Side-chain swaps in a nanobody against a YbjN domain-containing protein

The target was the YbjN domain-containing protein of Actinomadura rubrobrunea: MDKNELRDYWMNLLQKEGFRPEVDDDGDIVFKFEGGWYYIFPGEDDMYFHLIYPNFWPIESEEERARALLAANEATRETKVAKVFLAGNGENVWATAELFCGDPSAVEPVLNRCLRAIGAAVHMFREKMRSDN

The starting nanobody, numbered sequentially along its chain, was: QVQLVESGGGLVQPRGSLRLSCAASGFISNIIRMSWYRQAPGKEREMVSTILYYDDSTNYSDSVKGRFTISRDNAKNTVYLHMNSLKPEDTAVYYCNAWTNDGRPWGQGTQVTVSS

Predicted complex (target, then binder):
């Protein structure tokens, strides 16, 4: 399955599950879920699923950045599947769920679990940021 | 909001090189990716290259792969497009674009002209 076929597959899956996805100018899929914007980055590898929740915690100081690094590490360690990390410029925090699958159809039964895993990791991150104050 | 200012365009001979710059200011913490697009006369605007702020991974259109390189300088909040082995078909207005949580701002564009 090439990148365009994979993108069409994810679009159809999201529509079937009740989402309203769009394709952005870069060819990535974006959709709204529970008040936030989520992305699927289709690549050249049809055995790879990449779900992203970007920029959910703006960082406004070096002290906050140091706390965010610790919170991201703890959130990732304490949740399954999800990763939490600072963006490459260190100005915000991202959460992702990334899976290798046998083929794209393997994602269908776990799509909602991946969304919940991201939600749990984001919640954990926010709780740790709040408790360290 | 994010504001974008391009520079570095100009007239260049075939097989020459140019470096375009896109300086970002404002709410740069909301940037998800930065992209270069181009629009030749009478053609639709097309993607040239992107850089994802997540992990600095890059993507290129087939027409520029191996000749163009996108890069980012965090200290200057600037994204570059290094264009090598330029061809007449690369003649276009080049635009910088940011995809952010709050919108998709564009720069004003910079003209690149490749002539024999």
């Amino acid at each position: 399955m090439d990148k365009n076929e994979l993108r069409d597959y994810w679009m159809n899956l999201l529509q079937k599950e009740g989402f309203r996805p769009e394709v952005d100018d870069d060819g990535d899929i974006v959709f709204k879920f529970e008040g936030g914007w989520y992305y699927i980055f289709p690549g050249e590898d049809d055995m790879y699923f990449h779900l992203i929740y970007p920029n959910f915690w703006p960082i406004e100081s070096e002290e906050e950045r140091a706390r965010a690094l610790l919170a991201a590490n703890e959130a990732t360690r304490e949740t399954k599947v999800a990763k939490v990390f600072l963006a490459g410029n260190g100005e915000n925090v991202w959460a992702t769920a990334e899976l290798f699958c046998g083929d794209p159809s393997a994602v269908e039964p776990v799509l909602n679990r991946c969304l919940r895993a991201i939600g749990a990791a984001v919640h954990m991150f926010r709780e740790k940021m709040r408790s360290d104050n | 909001q994010v504001q974008l200012v391009e520079s570095g365009g100009g007239l260049v001979q075939p097989r020459g090189s140019l470096r375009l710059s896109c300086a970002a200011s404002g709410f740069i913490s909301n940037i998800i990716r930065m992209s270069w697009y181009r629009q030749a006369p009478g053609k639709e605007r097309e993607m040239v290259s992107t850089i994802l702020y997540y992990d600095d991974s890059t993507n290129y259109s087939d027409s520029v792969k191996g000749r163009f390189t996108i890069s980012r300088d965090n200290a200057k909040n600037t994204v570059y497009l290094h264009m090598n082995s330029l061809k007449p078909e690369d003649t276009a207005v080049y635009y910088c674009n940011a995809w952010t949580n709050d919108g998709r701002p564009w720069g004003q564009g910079t003209q690149v002209t490749v002539s024999s």

All structures, and all gains, losses and neutral effects, were computed rather than measured.

The first trial was Ser35→Asn/Thr50→Tyr. Binder Ser35 had hydrogen-bonded to target Asp26, which Thr50 only grazed. Applied to this binder, the pair was predicted to be highly detrimental to binding. No reliable bound structure emerged, and neither swap could be singled out. The starting design remained the template, the best design so far.

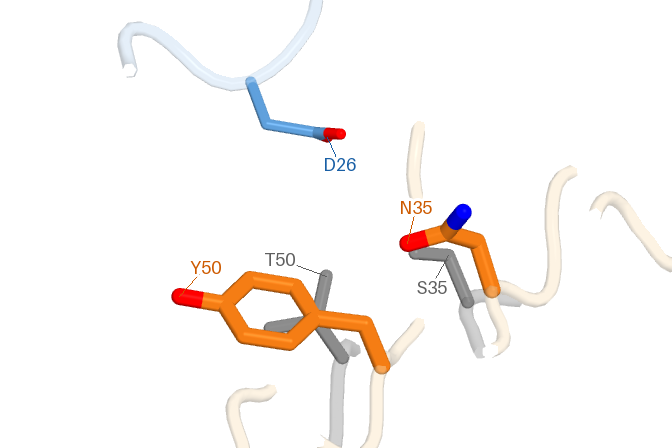
Ser35→Asn/Thr50→Tyr beside target Asp26, with old side chains gray, new ones orange and target residues blue. Dashes in these pictures mark polar contacts in a single prediction; the discussion ignores those that don't recur across predictions.

Leu52→Tyr changed a CDR2 residue that lay against target Phe41. Introducing it kept the predicted affinity about the same, and the template stood. The tyrosine retained Phe41 and added packing and a hydrogen bond with target Asp28, a gain perhaps offset by binder Tyr53 losing contact with target Asn89.

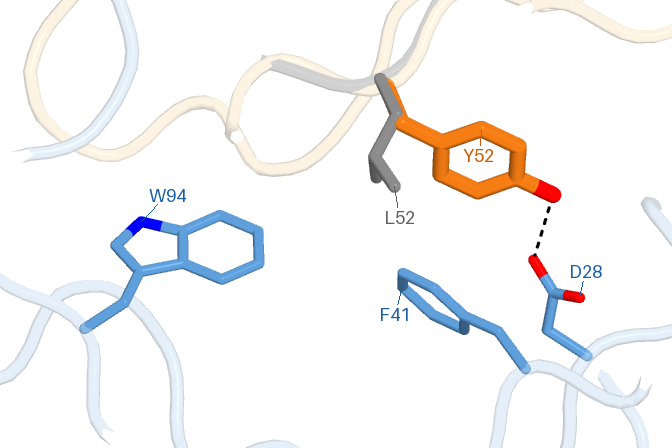
Leu52→Tyr with target Asp28, Phe41 and Trp94.

Ser35→Glu/Tyr54→Trp replaced the serine bonded to target Asp26 and a CDR2 ring resting on target His50, Phe85 and Trp94. With both introduced, the computed affinity fell steeply, and the binder could not be placed with confidence. Repulsion between carboxylates or excess bulk at position 54 may have been responsible.

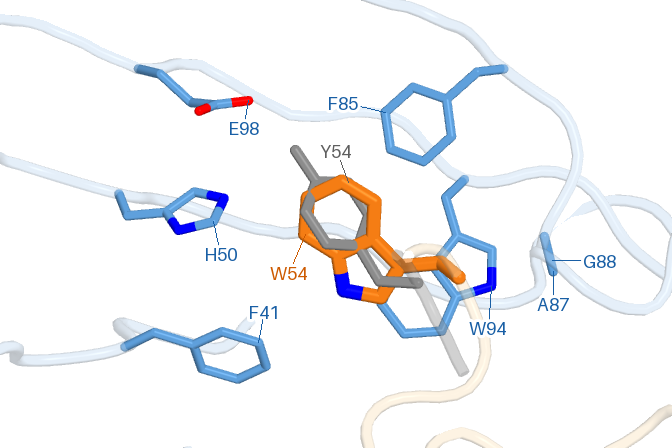
Tyr54→Trp, overlaid on the template's pose, near target His50, Phe85 and Trp94.

In Ile32→Tyr/Arg104→Tyr, the CDR1 isoleucine had nestled among target Tyr39, Pro54 and Trp94, while the CDR3 arginine brushed target Glu22, Asp24 and Asp25. The pair was predicted to be very harmful to binding and gave no dependable complex. Crowding at position 32 and loss of a positive charge near acidic residues were both plausible causes.

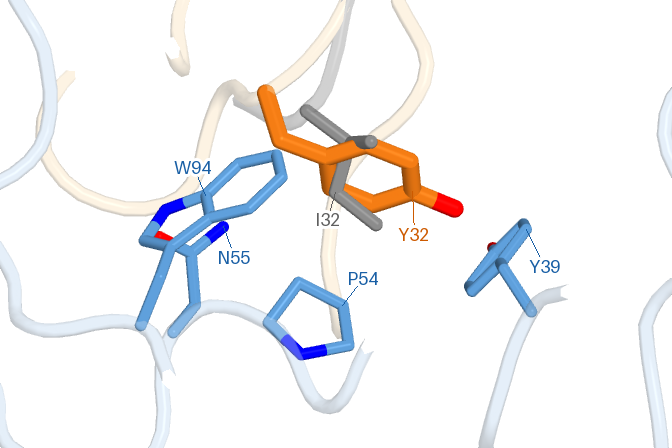
Ile32→Tyr, overlaid on the template's pose, near target Tyr39, Pro54 and Trp94.

Ile31→Ser/Leu52→Tyr altered a CDR1 residue whose backbone bonded to target Asn55, along with the leucine on target Phe41. Introducing them greatly lowered the modelled affinity and left the binding mode uncertain. Since Tyr52 alone had been neutral, suspicion fell on Ser31 or the combination, although a backbone contact did not explain why.

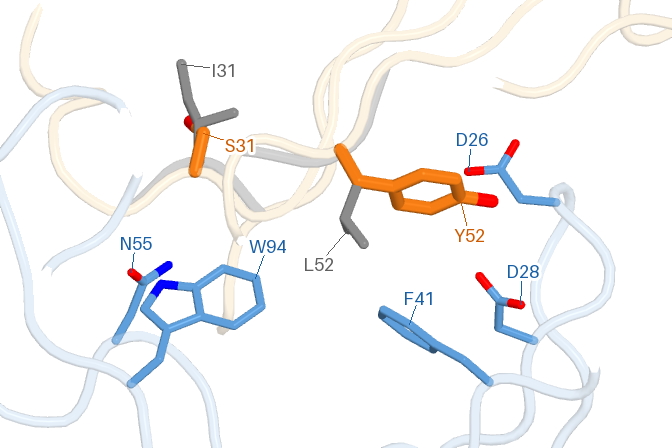
Ile31→Ser/Leu52→Tyr, overlaid on the template's pose, near target Asp28, Phe41 and Asn55.

Asn30→Ser changed another CDR1 residue with a backbone bond to target Asn55. With it introduced, the predicted affinity held steady, and the swap was not kept. Serine made the same bond, which presumably did not require the asparagine side chain.

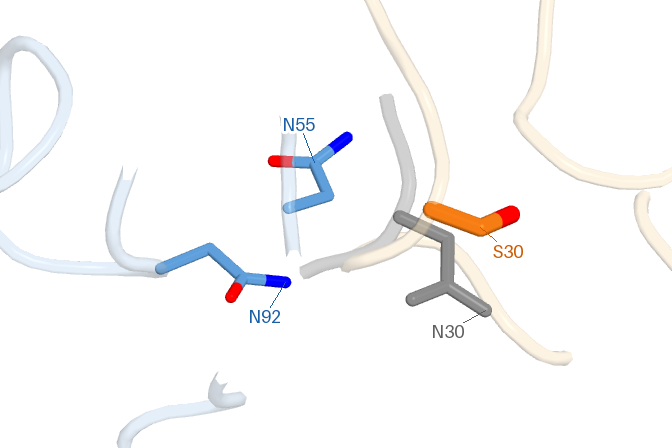
Asn30→Ser with target Asn55 and Asn92.

Thr50→Tyr was then tried alone, at the CDR2 position that skimmed target Asp26. It was predicted to be detrimental to binding, though less so than when paired with Asn35. No trustworthy pose resulted; there may have been too little room for a ring.

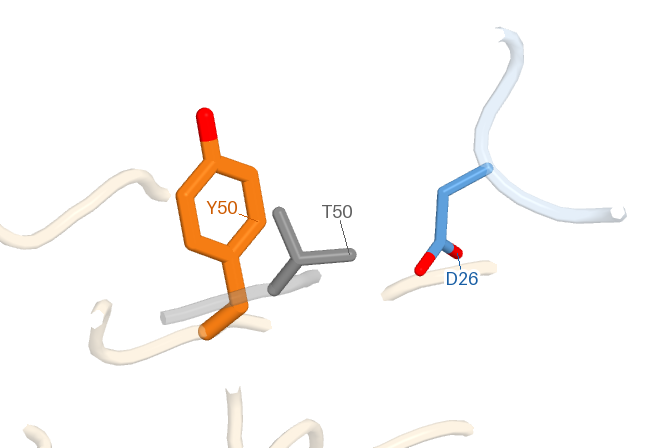
Thr50→Tyr beside target Asp26.

Leu52→Tyr/Tyr54→Ile exchanged the leucine on target Phe41 and the tyrosine on target His50, Phe85 and Trp94. Introducing the pair greatly raised the predicted affinity, and this variant became the template. Binder Tyr52 again bonded to target Asp28, while Ile54 packed against target Ile52, Phe85 and Trp94. Because Tyr52 alone had been neutral, Ile54 made the difference, at least alongside it. A compact, branched side chain probably fitted this hydrophobic patch better than a phenol ring.

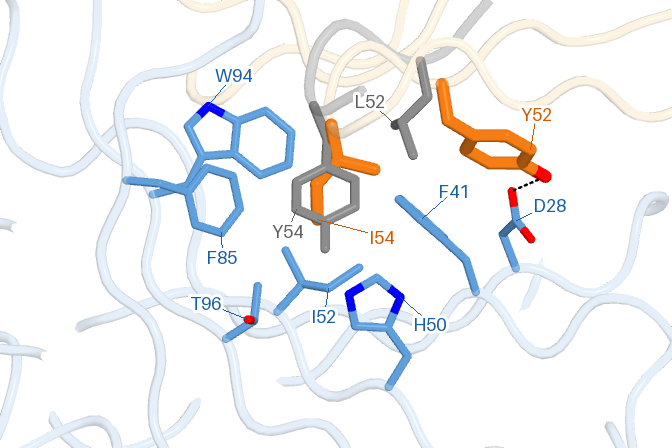
Leu52→Tyr/Tyr54→Ile with target Asp28, Phe41, Ile52, Phe85 and Trp94.

Ile31→Asn/Arg33→Lys followed in CDR1, where the Ile31 backbone bonded to target Asn55 and Arg33 formed salt bridges with target Asp24, Asp26 and Asp28. With both introduced, the computed affinity rose, and they entered the template. The backbone bond and salt bridges persisted, with the lysine lying against Asp26 where arginine had lain against Asp28. Binder Asn59 also gained a hydrogen bond to target Lys3. Lysine may have fitted the acidic cluster more neatly, but neither swap was tested alone.

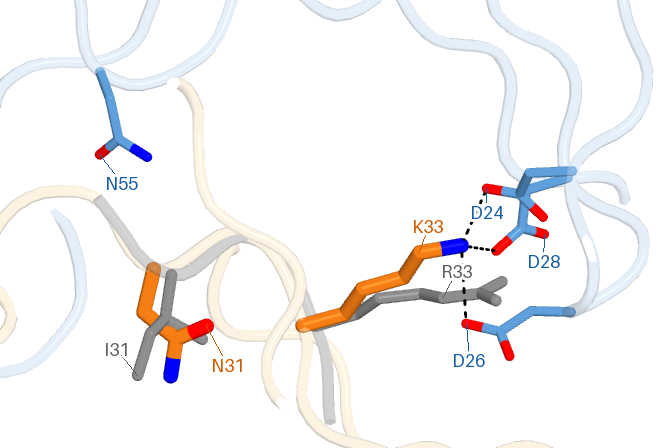
Ile31→Asn/Arg33→Lys with target Asp24, Asp26, Asp28 and Asn55.

Ile28→Thr changed a CDR1 residue in only glancing contact with target Glu91. It was predicted to be neutral for binding and was not carried forward. Threonine was just as peripheral, which probably explained the indifference.

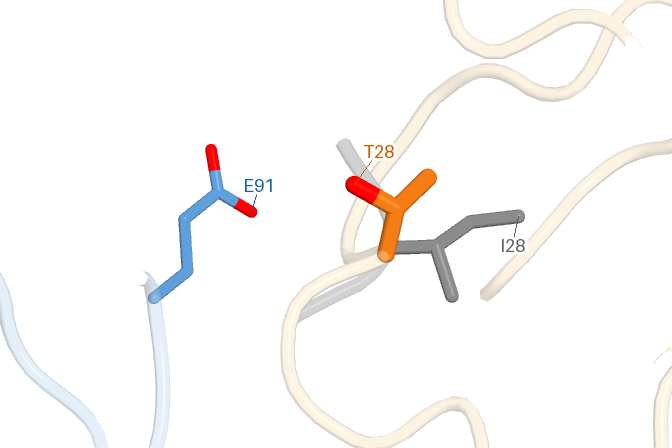
Ile28→Thr beside target Glu91.

Lys33→Ser replaced the binder lysine that bridged target Asp24, Asp26 and Asp28. Introducing it sharply lowered the expected affinity, and no reliable complex was obtained. A short, uncharged side chain presumably could neither span the carboxylates nor offset their charge.

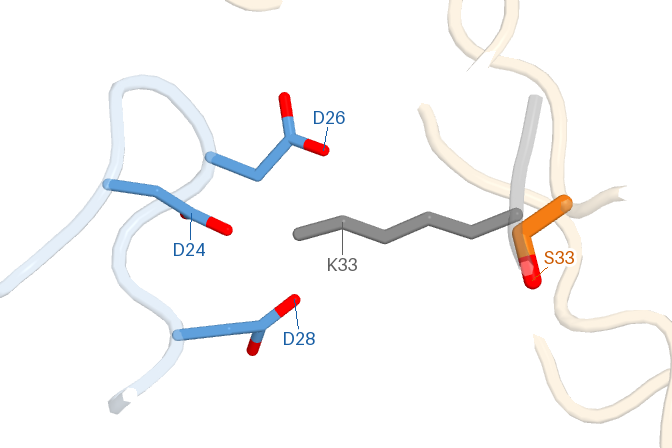
Lys33→Ser, overlaid on the template's pose, near target Asp24, Asp26 and Asp28.

Trp99→Asp altered a CDR3 residue that lay across target Asp24, Asp25 and Asp26 and hydrogen-bonded to Asp26. With it introduced, the predicted affinity rose, and the variant became the template. Asp99 bonded to target Tyr39, and binder Arg104 traded a salt bridge with target Asp25 for one with Asp24. The new carboxylate sat near the like charges of target Asp24 and Asp26, so removal of the bulky indole seemed a likelier benefit than the charge itself.

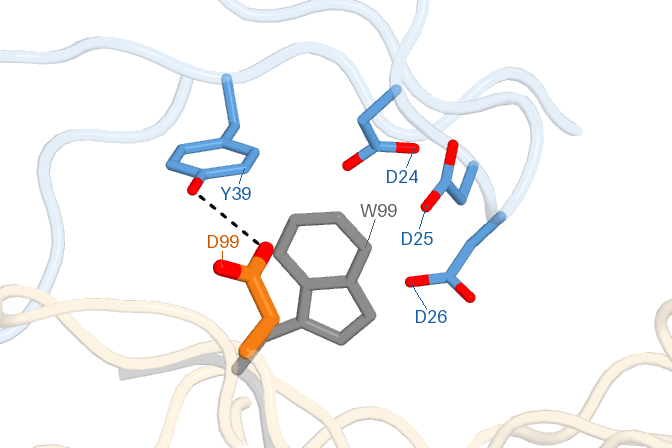
Trp99→Asp with target Asp24, Asp25, Asp26 and Tyr39.

Tyr52→Phe changed the binder ring that rested on target Asp28 and Phe41 and hydrogen-bonded to Asp28. Applied to this template, it was predicted to be severely detrimental to binding, with no well-defined pose. A ring against a carboxylate may have needed its hydroxyl. The bond alone was an incomplete explanation, since leucine had matched tyrosine in the starting design.

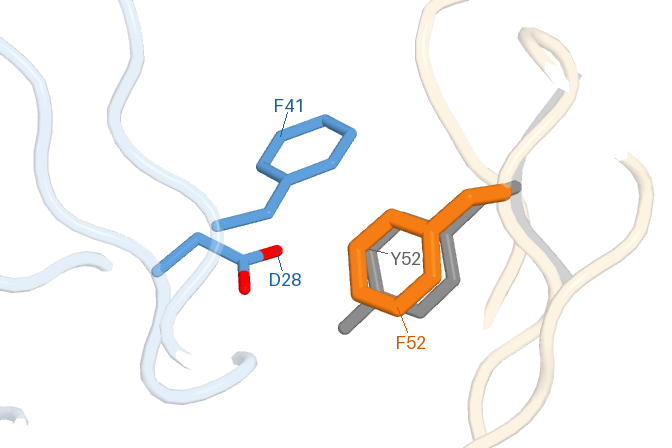
Tyr52→Phe with target Asp28 and Phe41.

Asp99→Ala replaced the binder aspartate that bonded to target Tyr39 and lay near target Asp24 and Asp26. Introducing it kept the modelled affinity roughly level, so Asp99 stayed. Alanine made no lasting target contact, suggesting that the earlier gain came mainly from losing tryptophan.

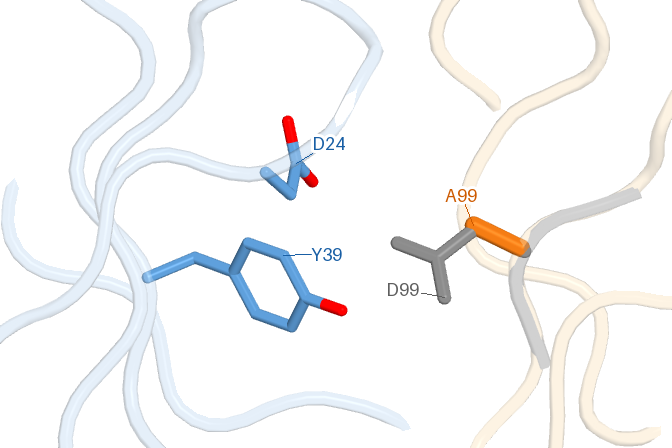
Asp99→Ala with target Asp24 and Tyr39.

Ser35→Leu revisited the CDR1 serine bonded to target Asp26. With it introduced, the computed affinity fell. Leucine touched Asp26 without hydrogen-bonding, and binder Tyr37, in the framework, lost its bond to that residue's backbone. A nonpolar group was probably a poor partner for the carboxylate.

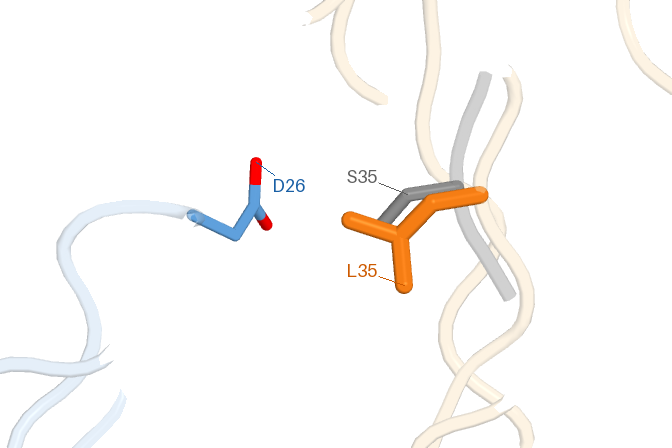
Ser35→Leu beside target Asp26.

Lys33→Tyr exchanged the binder lysine paired with target Asp24, Asp26 and Asp28. It was predicted to be strongly detrimental to binding, and the complex could not be modelled reliably. That both small and large neutral residues fared badly pointed to a need for positive charge.

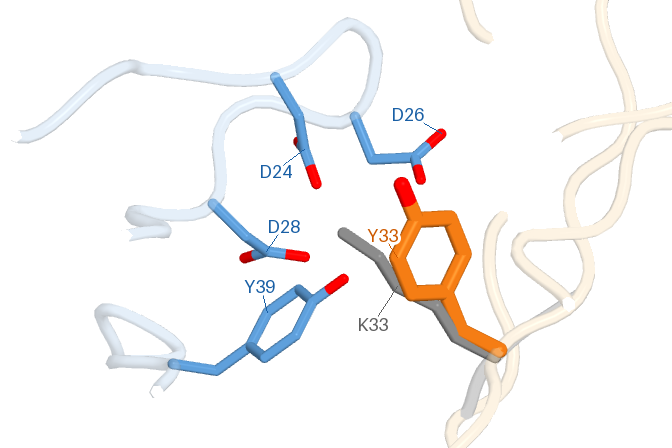
Lys33→Tyr, overlaid on the template's pose, near target Asp24, Asp26 and Asp28.

In Asn30→Tyr/Ile54→Phe, the asparagine had touched target Asn55 and bonded to it through the backbone, while the isoleucine sat on target Ile52, Phe85 and Trp94. Introducing the pair lowered the predicted affinity. Tyr30 kept the backbone bond and reached target Pro58 and Asn92, and Phe54 met target His50 instead of Ile52, as Tyr54 had. This suggested again that rings suited position 54 poorly, although the two effects were not separated.

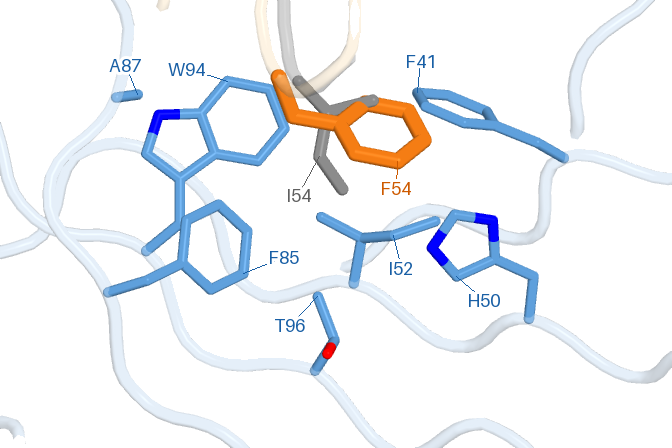
Ile54→Phe with target His50, Ile52, Phe85 and Trp94.

The best design overall carried Ile31→Asn/Arg33→Lys/Leu52→Tyr/Tyr54→Ile/Trp99→Asp. It had a confidently modelled interface and was predicted to bind far better than the starting nanobody.

Its sequence was: QVQLVESGGGLVQPRGSLRLSCAASGFISNNIKMSWYRQAPGKEREMVSTIYYIDDSTNYSDSVKGRFTISRDNAKNTVYLHMNSLKPEDTAVYYCNADTNDGRPWGQGTQVTVSS

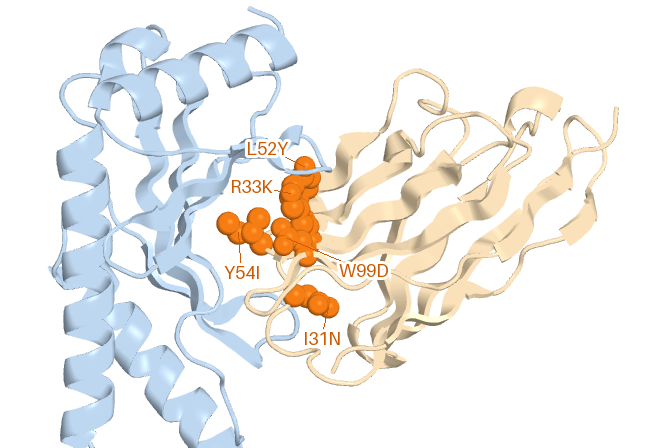
The whole final complex, with the target pale blue, the binder pale orange and side chains that differ from the start as orange spheres.

The predictions favored a binder that met the target's acidic cluster of Asp24, Asp26 and Asp28 with a positive charge at position 33, a small hydrogen-bonding serine at 35, and tyrosine rather than phenylalanine at 52. On the hydrophobic surface they favored branched aliphatic side chains, with binder Ile54 on target Ile52, Phe85 and Trp94 and, less certainly, binder Ile32 on target Tyr39, Phe41, Pro54 and Trp94. Binder positions 30 and 31 held target Asn55 through backbone bonds, both with asparagine in the best design, and position 99 did best when small. The choices to avoid in the binder were a neutral residue at 33, leucine at 35, tyrosine at 50 and tryptophan at 99. Evidence from paired swaps also argued against other larger residues at 35, serine at 31 and aromatic rings at 32 and 54.